The surface this nanobody covers on its target, a bacterial ArsR family transcriptional regulator, runs from arginine-rich helices across neighbouring strands to a proline-rich loop. All structures and outcomes here are computed predictions, with nothing measured in a laboratory.

Target sequence: MSKQRPSEICNVVATIRVIAGKWKPLILWHLFSGTRRFGELRRLMPEVTEKMLVQQLRELEADELVRREVYPQVPPKVEYSLTDHGRTIRPVLNQMSRWGQAQIERTGETHEGSEESVETVGARPRRKQAAR

Starting nanobody: QWQLVESGGGLVQAGGSLRLSCTASGFTVSLNLNGWYRQTAGNEREWVAFIDPLGDTYYADSVKGRFTISRDNAKNTVYLQMNSLKPEDTAVYYCATFDDSPPSYADVKTYWGQGTPVTVSS

Predicted complex (target, then binder):
Amino acid sequence: MSKQRPSEICNVVATIRVIAGKWKPLILWHLFSGTRRFGELRRLMPEVTEKMLVQQLRELEADELVRREVYPQVPPKVEYSLTDHGRTIRPVLNQMSRWGQAQIERTGETHEGSEESVETVGARPRRKQAAR
Amino acid sequence: QWQLVESGGGLVQAGGSLRLSCTASGFTVSLNLNGWYRQTAGNEREWVAFIDPLGDTYYADSVKGRFTISRDNAKNTVYLQMNSLKPEDTAVYYCATFDDSPPSYADVKTYWGQGTPVTVSS
């Protein structure tokens, strides 16, 4: 009798292990548009602490999704970019974004689209909210 | 207003060691790129070592294995430990800090110290 395991759960966990964290998906998104220097990334994500940005970049490098290139000139230039492997995660992030957009629309978080009374056909007026 | 103050230079015999310090005020070294450069009379300023915000270090081939750059964020200070010194290491040593947060590389802000002389006698 053959046994069958759903390997897709293990695969999803492998993906989560790589991109888990509040800032890793955002760093990857900013790097899809081109190379960035550390100061640039800090400016693009002002909510992230220096310590967290350092930690997330090191983890992305260790996972071979991001590479760092160093040019010892004056001023020196240290650039981060996606590796070839790192670029392959784009369809995953795209699907996460599409699912997230549908989730936002389902819950009515557009608040109702700022137009609470301007309704389109089928609009749900409100999402219930968790009590604090 | 900002300031970079180097110290630790001087006269040393070949084979000896020196530790240079560069203390910053007016900005935070850990947010920037920091480096050491040196210049001999009649020559261009030469890159020696630098450390990036992640704490990774890079060295010119001429000093690899002999010099170590490090950073103490609590003291806002960058160090250059120079071991196995040779007469050709004789130079004025400059620390520098580079703020690369501007969106264009052409706008990177560069700050230089005044320099500290190092003389290695044979």
């Amino acid at each position: 009798m053959s046994k069958q395991r759903p390997s897709e759960i293990c695969n999803v966990v492998a993906t989560i292990r790589v991109i888990a964290g509040k800032w890793k998906p955002l760093i990857l998104w900013h790097l899809f548009s081109g190379t960035r220097r550390f100061g640039e990334l800090r400016r693009l994500m002002p909510e992230v602490t220096e310590k967290m940005l350092v930690q997330q970049l090191r983890e992305l490098e260790a996972d071979e999704l991001v590479r760092r290139e160093v040019y010892p000139q004056v001023p020196p230039k240290v650039e981060y970019s996606l590796t070839d492997h790192g670029r392959t995660i784009r369809p995953v992030l795209n699907q996460m974004s599409r699912w997230g957009q549908a989730q936002i629309e389902r819950t009515g978080e557009t608040h109702e689209g700022s137009e609470e009374s301007v309704e389109t056909v089928g609009a749900r007026p409100r999402r219930k909210q968790a009590a604090r | 207003q900002w300031q970079l103050v180097e110290s630790g230079g001087g006269l040393v015999q070949a084979g000896g060691s020196l530790r240079l310090s560069c203390t910053a005020s007016g900005f935070t070294v850990s947010l920037n790129l920091n480096g050491w450069y040196r210049q001999t009379a009649g020559n261009e300023r030469e890159w020696v070592a630098f450390i990036d915000p992640l704490g990774d270090t890079y060295y010119a081939d001429s000093v690899k294995g002999r010099f170590t750059i490090s950073r103490d964020n609590a003291k806002n200070t960058v160090y250059l430990q120079m071991n196995s010194l040779k007469p050709e290491d004789t130079a004025v040593y400059y620390c520098a800090t580079f703020d690369d947060s501007p969106p264009s590389y052409a706008d990177v802000k560069t700050y230089w110290g005044q320099g500290t002389p190092v003389t290695v006698s044979s």

Residues are numbered sequentially along each chain, not by an antibody scheme. Each mutant is made from, and compared with, the best design so far, called the template.

How does the Leu54Asp mutant stack up against the template on predicted binding?

Result: Far behind it. In the template, CDR2 residue Leu54 nestles among the target's Phe38, Val54, Leu57, Arg58 and Tyr80, and its backbone hydrogen-bonds to Arg58. The mutant cannot be placed reliably on the target. A short, charged side chain probably suits this largely hydrophobic patch poorly, despite the nearby arginine.

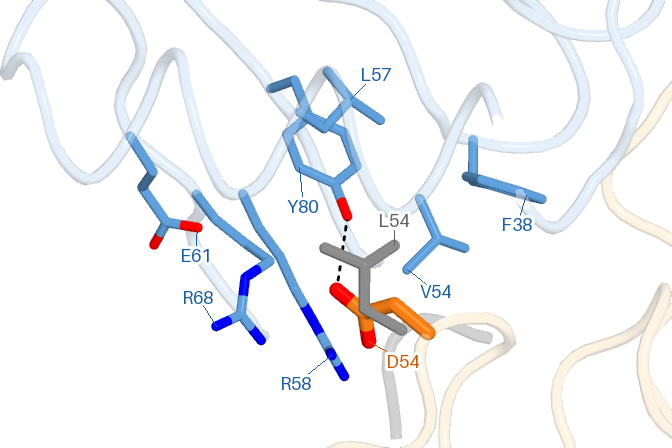
Leu54Asp, with the old side chain gray, the new one orange, and target residues including Phe38, Val54, Leu57 and Tyr80 blue. Throughout, dashed lines are the polar contacts of just the one model drawn; some don't hold up in repeat predictions, and the text doesn't count them.

Assuming the Phe98Leu mutant were built, would it be expected to beat the template at binding the target?

Result: Probably not; it would fall short. Either side chain at this CDR3 position rests against the target's Pro75 and Pro76. With leucine, however, binder Leu33 loses contact with Pro76, and binder Val108 with Pro75. The broad aromatic ring may help seat the whole target loop.

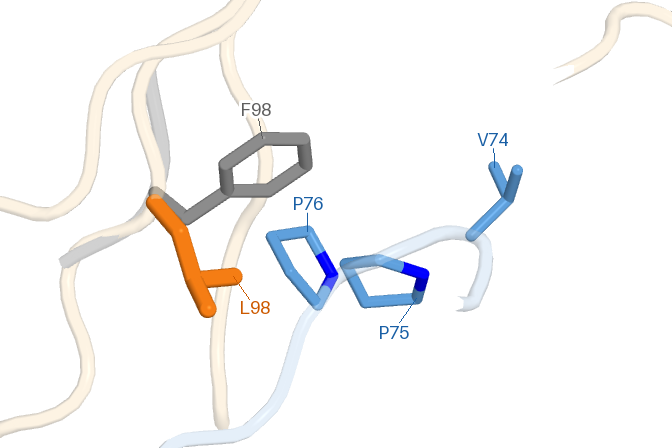
Phe98Leu beside target Val74, Pro75 and Pro76.

Claim: the Leu54Phe mutant is a better predicted binder than the template. Agree or disagree?

Result: Disagree; it is predicted to bind far worse. Leucine's fit around target Phe38, Leu57 and Tyr80 gives way to a complex too uncertain to interpret. Since both aspartate and phenylalanine fare badly, the site probably selects for size and shape as well as hydrophobicity.

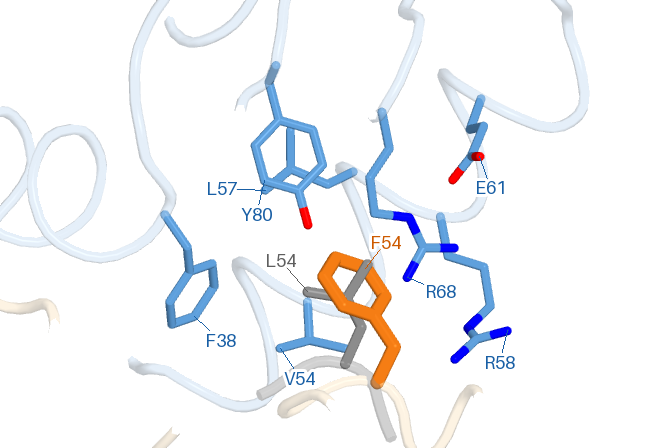
Leu54Phe among target Phe38, Val54, Leu57, Arg58 and Tyr80.

Is the Ser104His mutant predicted to hold onto the target as well as the template does?

Result: Yes, about as well. Serine and histidine both only graze target Arg37, so the added ring appears to find little to do in this part of CDR3. The template keeps serine.

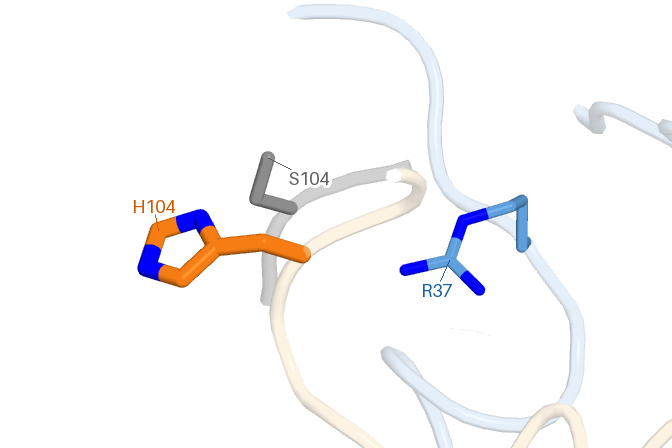
Ser104His near target Arg37.

Where does the Thr110Ser mutant stand against the template on modelled binding?

Result: Ahead of it, and it becomes the template. The replacement removes a methyl group from CDR3 while keeping a hydroxyl. Both residues make only glancing contact with target Pro75, so the contacts do not explain the gain.

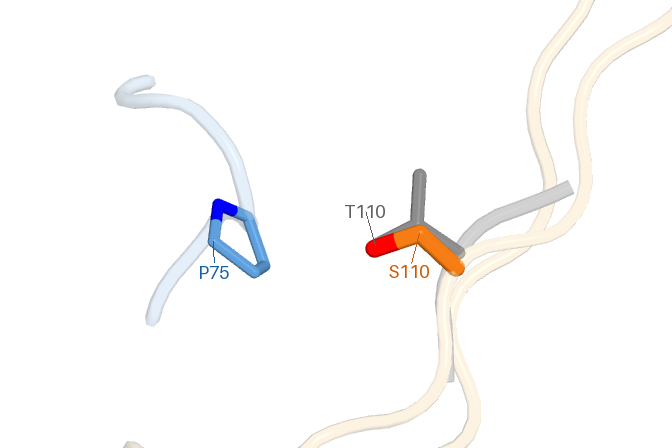
Thr110Ser near target Pro75.

If the Ser101Leu mutant were built, would it be expected to outdo the template at binding?

Result: Probably not; it would fall far short. CDR3 residue Ser101 lies against target Gly39, and its backbone hydrogen-bonds to target Arg43. Leucine still meets Gly39 and reaches target Arg42, but loses that bond. Elsewhere, binder Ser30 loses a hydrogen bond to target Glu50, and binder Asp56 comes near the like-charged target Glu61. A new salt bridge from binder Asp100 to target Arg37 does not compensate, suggesting that the extra bulk disturbs the wider fit.

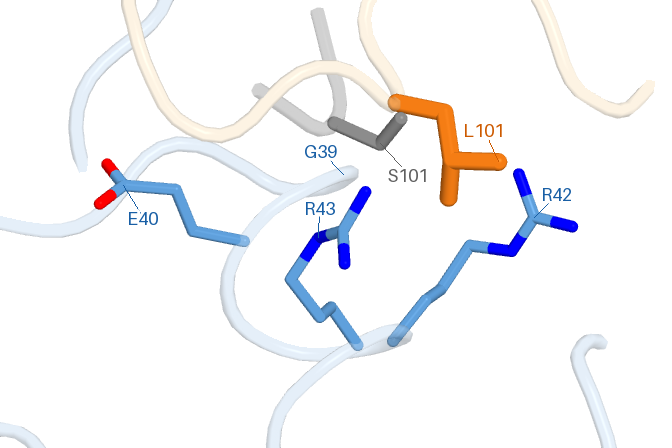
Ser101Leu beside target Gly39, Glu40, Arg42 and Arg43.

Claim: the Phe98Pro mutant improves on the template's predicted binding. Agree or disagree?

Result: Disagree; its predicted binding is far worse. In this template, Phe98 covers target Val74, Pro75 and Pro76, whereas the mutant yields no dependable complex. Proline, like leucine, removes the aromatic face, and it may also distort the CDR3 backbone.

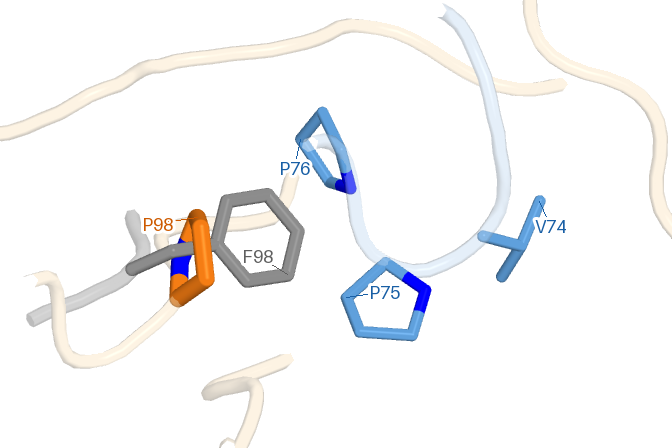
Phe98Pro beside target Val74, Pro75 and Pro76.

Does the Leu31Ile mutant, as modelled, still hold onto the target as well as the template?

Result: Yes, and even better, so Ile31 is carried forward. Both isomers at this CDR1 position lean on target Arg42 and Glu50. Isoleucine branches closer to the backbone and might fit their aliphatic stems more snugly, though the contacts show no difference.

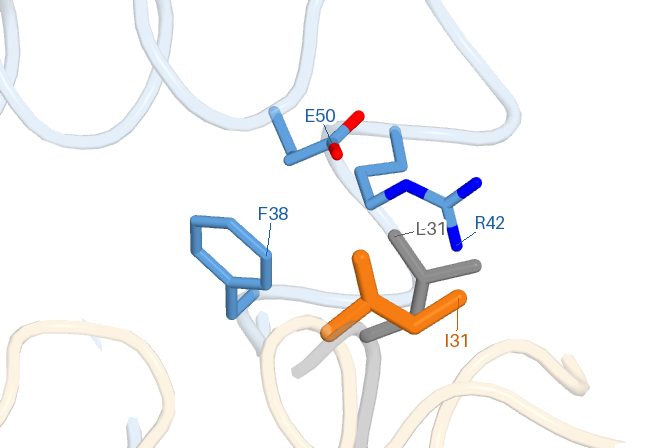
Leu31Ile with target Phe38, Arg42 and Glu50.

How does the Pro103Ala mutant compare with the template on predicted binding?

Result: Roughly level, and proline stays. This CDR3 residue hydrogen-bonds to target Arg37 through its backbone, and alanine does the same. The proline ring therefore seems dispensable for that contact.

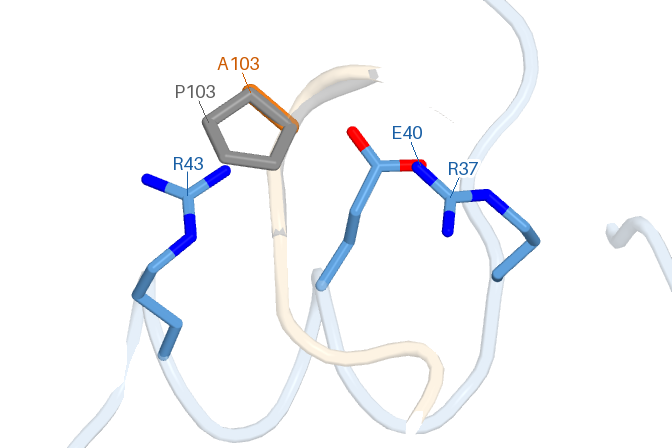
Pro103Ala with target Arg37, Glu40 and Arg43.

Assuming the Ser101Pro mutant were made, would it be expected to bind better than the template?

Result: Probably not; it would trail by a wide margin. Serine sits against target Gly39, but with proline no trustworthy binding arrangement emerges. Proline removes both the hydroxyl and the backbone NH and restricts the chain, any of which could upset this close approach.

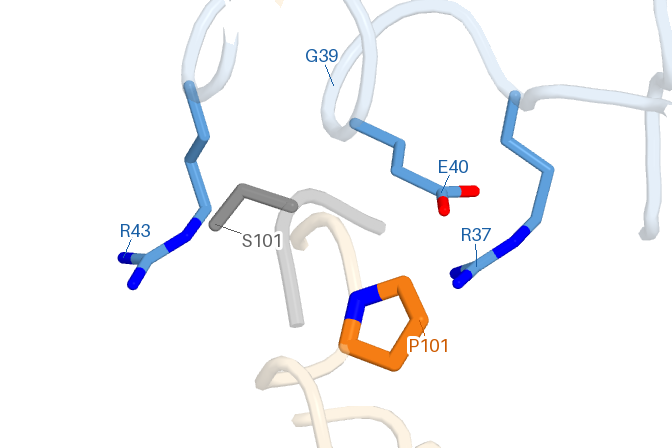
Ser101Pro, with the mutant laid onto the template's pose, near target Arg37, Gly39, Glu40 and Arg43.

Claim: the Ser101Asn mutant is a stronger modelled binder than the template. Agree or disagree?

Result: Disagree; it is modelled as far weaker. Serine's close contact with target Gly39 is replaced by faint brushes with target Arg37, Gly39, Arg42 and Arg43. Polarity alone is apparently insufficient. Leucine, proline and asparagine are all larger than serine, which points to limited room.

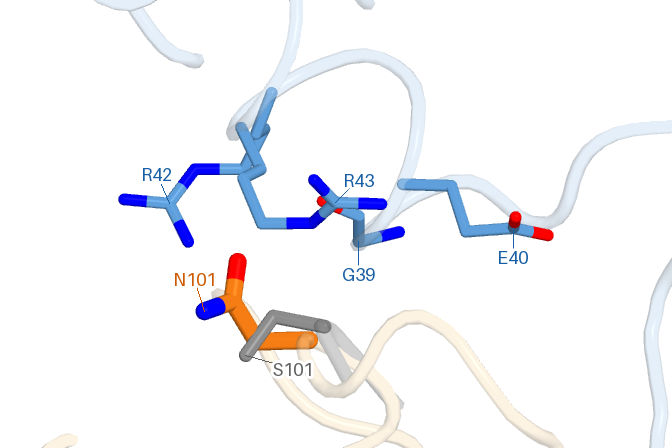
Ser101Asn beside target Gly39, Glu40, Arg42 and Arg43.

Is the Ile31His mutant predicted to grip the target as well as the template does?

Result: No, it holds on less well. Histidine keeps isoleucine's contacts with target Arg42 and Glu50 and adds hydrogen bonds to both. Such bonds may not repay the cost of stripping water from polar groups, leaving an aliphatic side chain the better match.

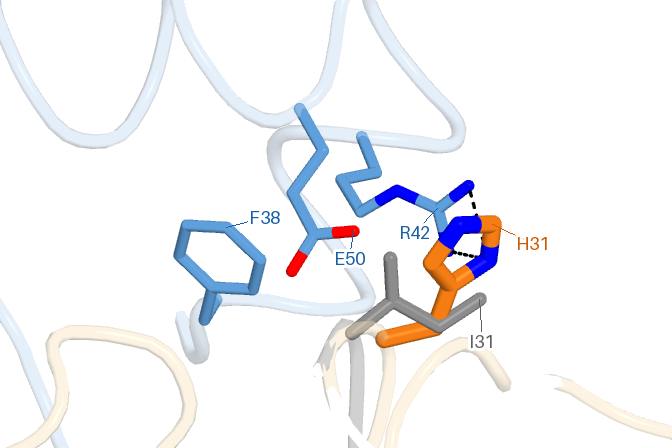
Ile31His with target Phe38, Arg42 and Glu50.

How does the Ser104Lys mutant stack up against the template on computed binding?

Result: Roughly level, so serine remains. Lysine, like serine, only skims target Arg37. A positive charge near an arginine might repel, but this flexible side chain can probably turn toward solvent.

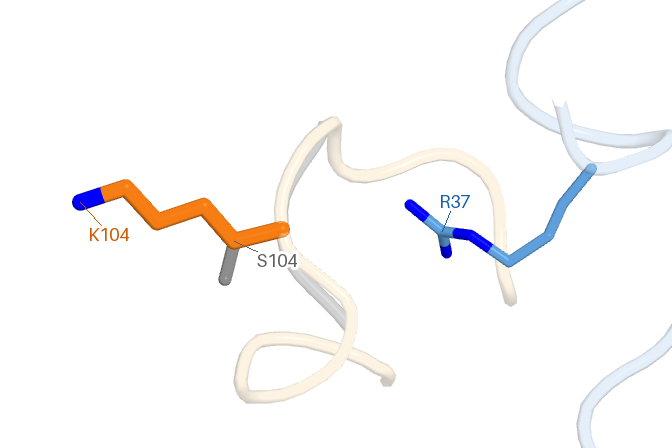
Ser104Lys near target Arg37.

If the Pro53Gln mutant were built, would it be expected to beat the template at binding?

Result: Most likely, yes, and it becomes the template. Glutamine keeps this CDR2 position's contact with target Phe38. The new interaction lies in CDR3, where binder Asp100 gains a backbone-to-backbone hydrogen bond with target Glu40. Glutamine may let the nanobody settle a little differently against the helix.

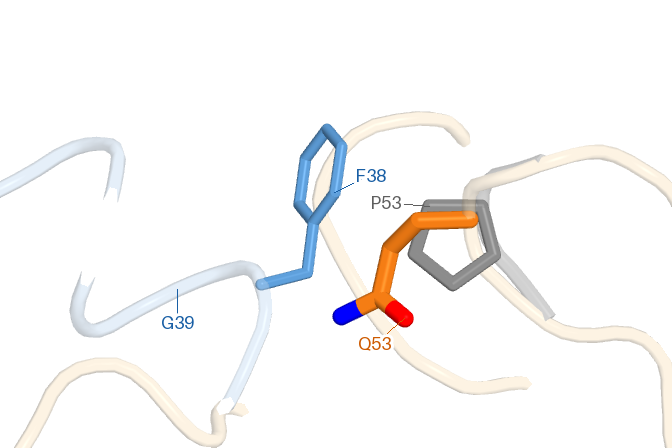
Pro53Gln beside target Phe38 and Gly39.

Claim: the Gln53Leu mutant is a better predicted binder than the template. Agree or disagree?

Result: Disagree; it is predicted to bind far worse. Leucine still touches target Phe38, and binder Asp100 gains a salt bridge to target Arg37. However, the binder's Ile31, Phe50 and Leu54 lose contact with the target's Arg42, Pro72 and Phe38, respectively. Leucine's branched shape may displace its neighbours, and simply removing proline does not account for glutamine's advantage.

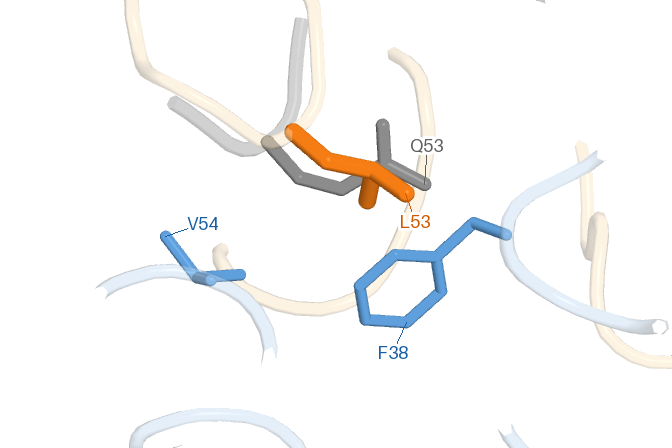
Gln53Leu, with the template laid onto the mutant's pose, near target Phe38 and Val54.

Does the Asp100Gln mutant, as modelled, hold onto the target as well as the template?

Result: No, it holds on far less well. Asp100 lies along target Arg37 and hydrogen-bonds to the backbone of target Gly39 and Glu40. Glutamine keeps a backbone bond to Arg37 but trades those other contacts for side-chain bonds to Arg37 and the backbone of target Pro76. The binder's Ile31, Leu54 and Ser101 also part from the target's Arg42, Phe38 and Gly39, respectively. A short carboxylate probably better suits the exposed NH groups where this helix begins.

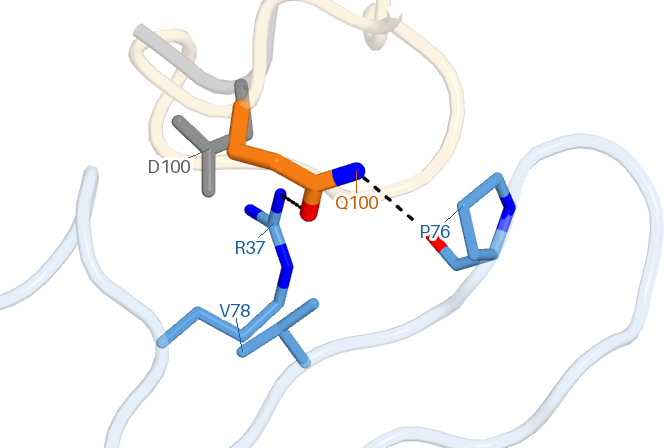
Asp100Gln, with the template laid onto the mutant's pose, near target Arg37, Pro76 and Val78.

The best design overall is Leu31Ile/Pro53Gln/Thr110Ser. It is predicted to bind far better than the starting nanobody, and its interface is modelled with confidence.

Final nanobody: QWQLVESGGGLVQAGGSLRLSCTASGFTVSINLNGWYRQTAGNEREWVAFIDQLGDTYYADSVKGRFTISRDNAKNTVYLQMNSLKPEDTAVYYCATFDDSPPSYADVKSYWGQGTPVTVSS

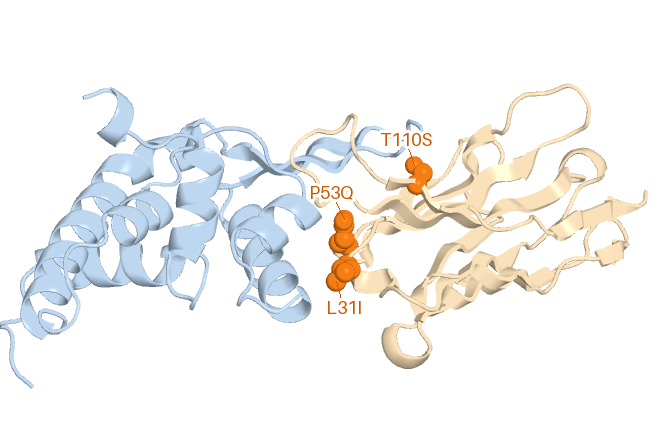
The final complex, with the target pale blue, the binder pale orange and the Leu31Ile/Pro53Gln/Thr110Ser side chains as orange spheres.

Against this target, the predictions favor a binder with leucine at 54 for the hydrophobic patch, an aromatic ring at 98 for the proline-rich loop, and Asp100 followed by a small serine at 101 for the helix start. They also prefer isoleucine at 31, glutamine at 53 and serine at 110, while 103 and 104 tolerate the replacements tried.

Other binder positions support the modelled interface but are untested. Asp52 and Asp56 form salt bridges with target Arg68, and Asp56 also with target Arg58. The binder's Leu33, Tyr37, Trp47, Phe50, Tyr58, Tyr105, Val108 and Trp112 supply aromatic and aliphatic surfaces for the target's strands and loop.

The predictions argue against aspartate or a bulky ring at 54, losing the aromatic ring at 98, glutamine at 100, larger residues at 101, histidine at 31 and leucine at 53. They favor preserving the fit of the whole interface over adding an isolated hydrogen bond or salt bridge.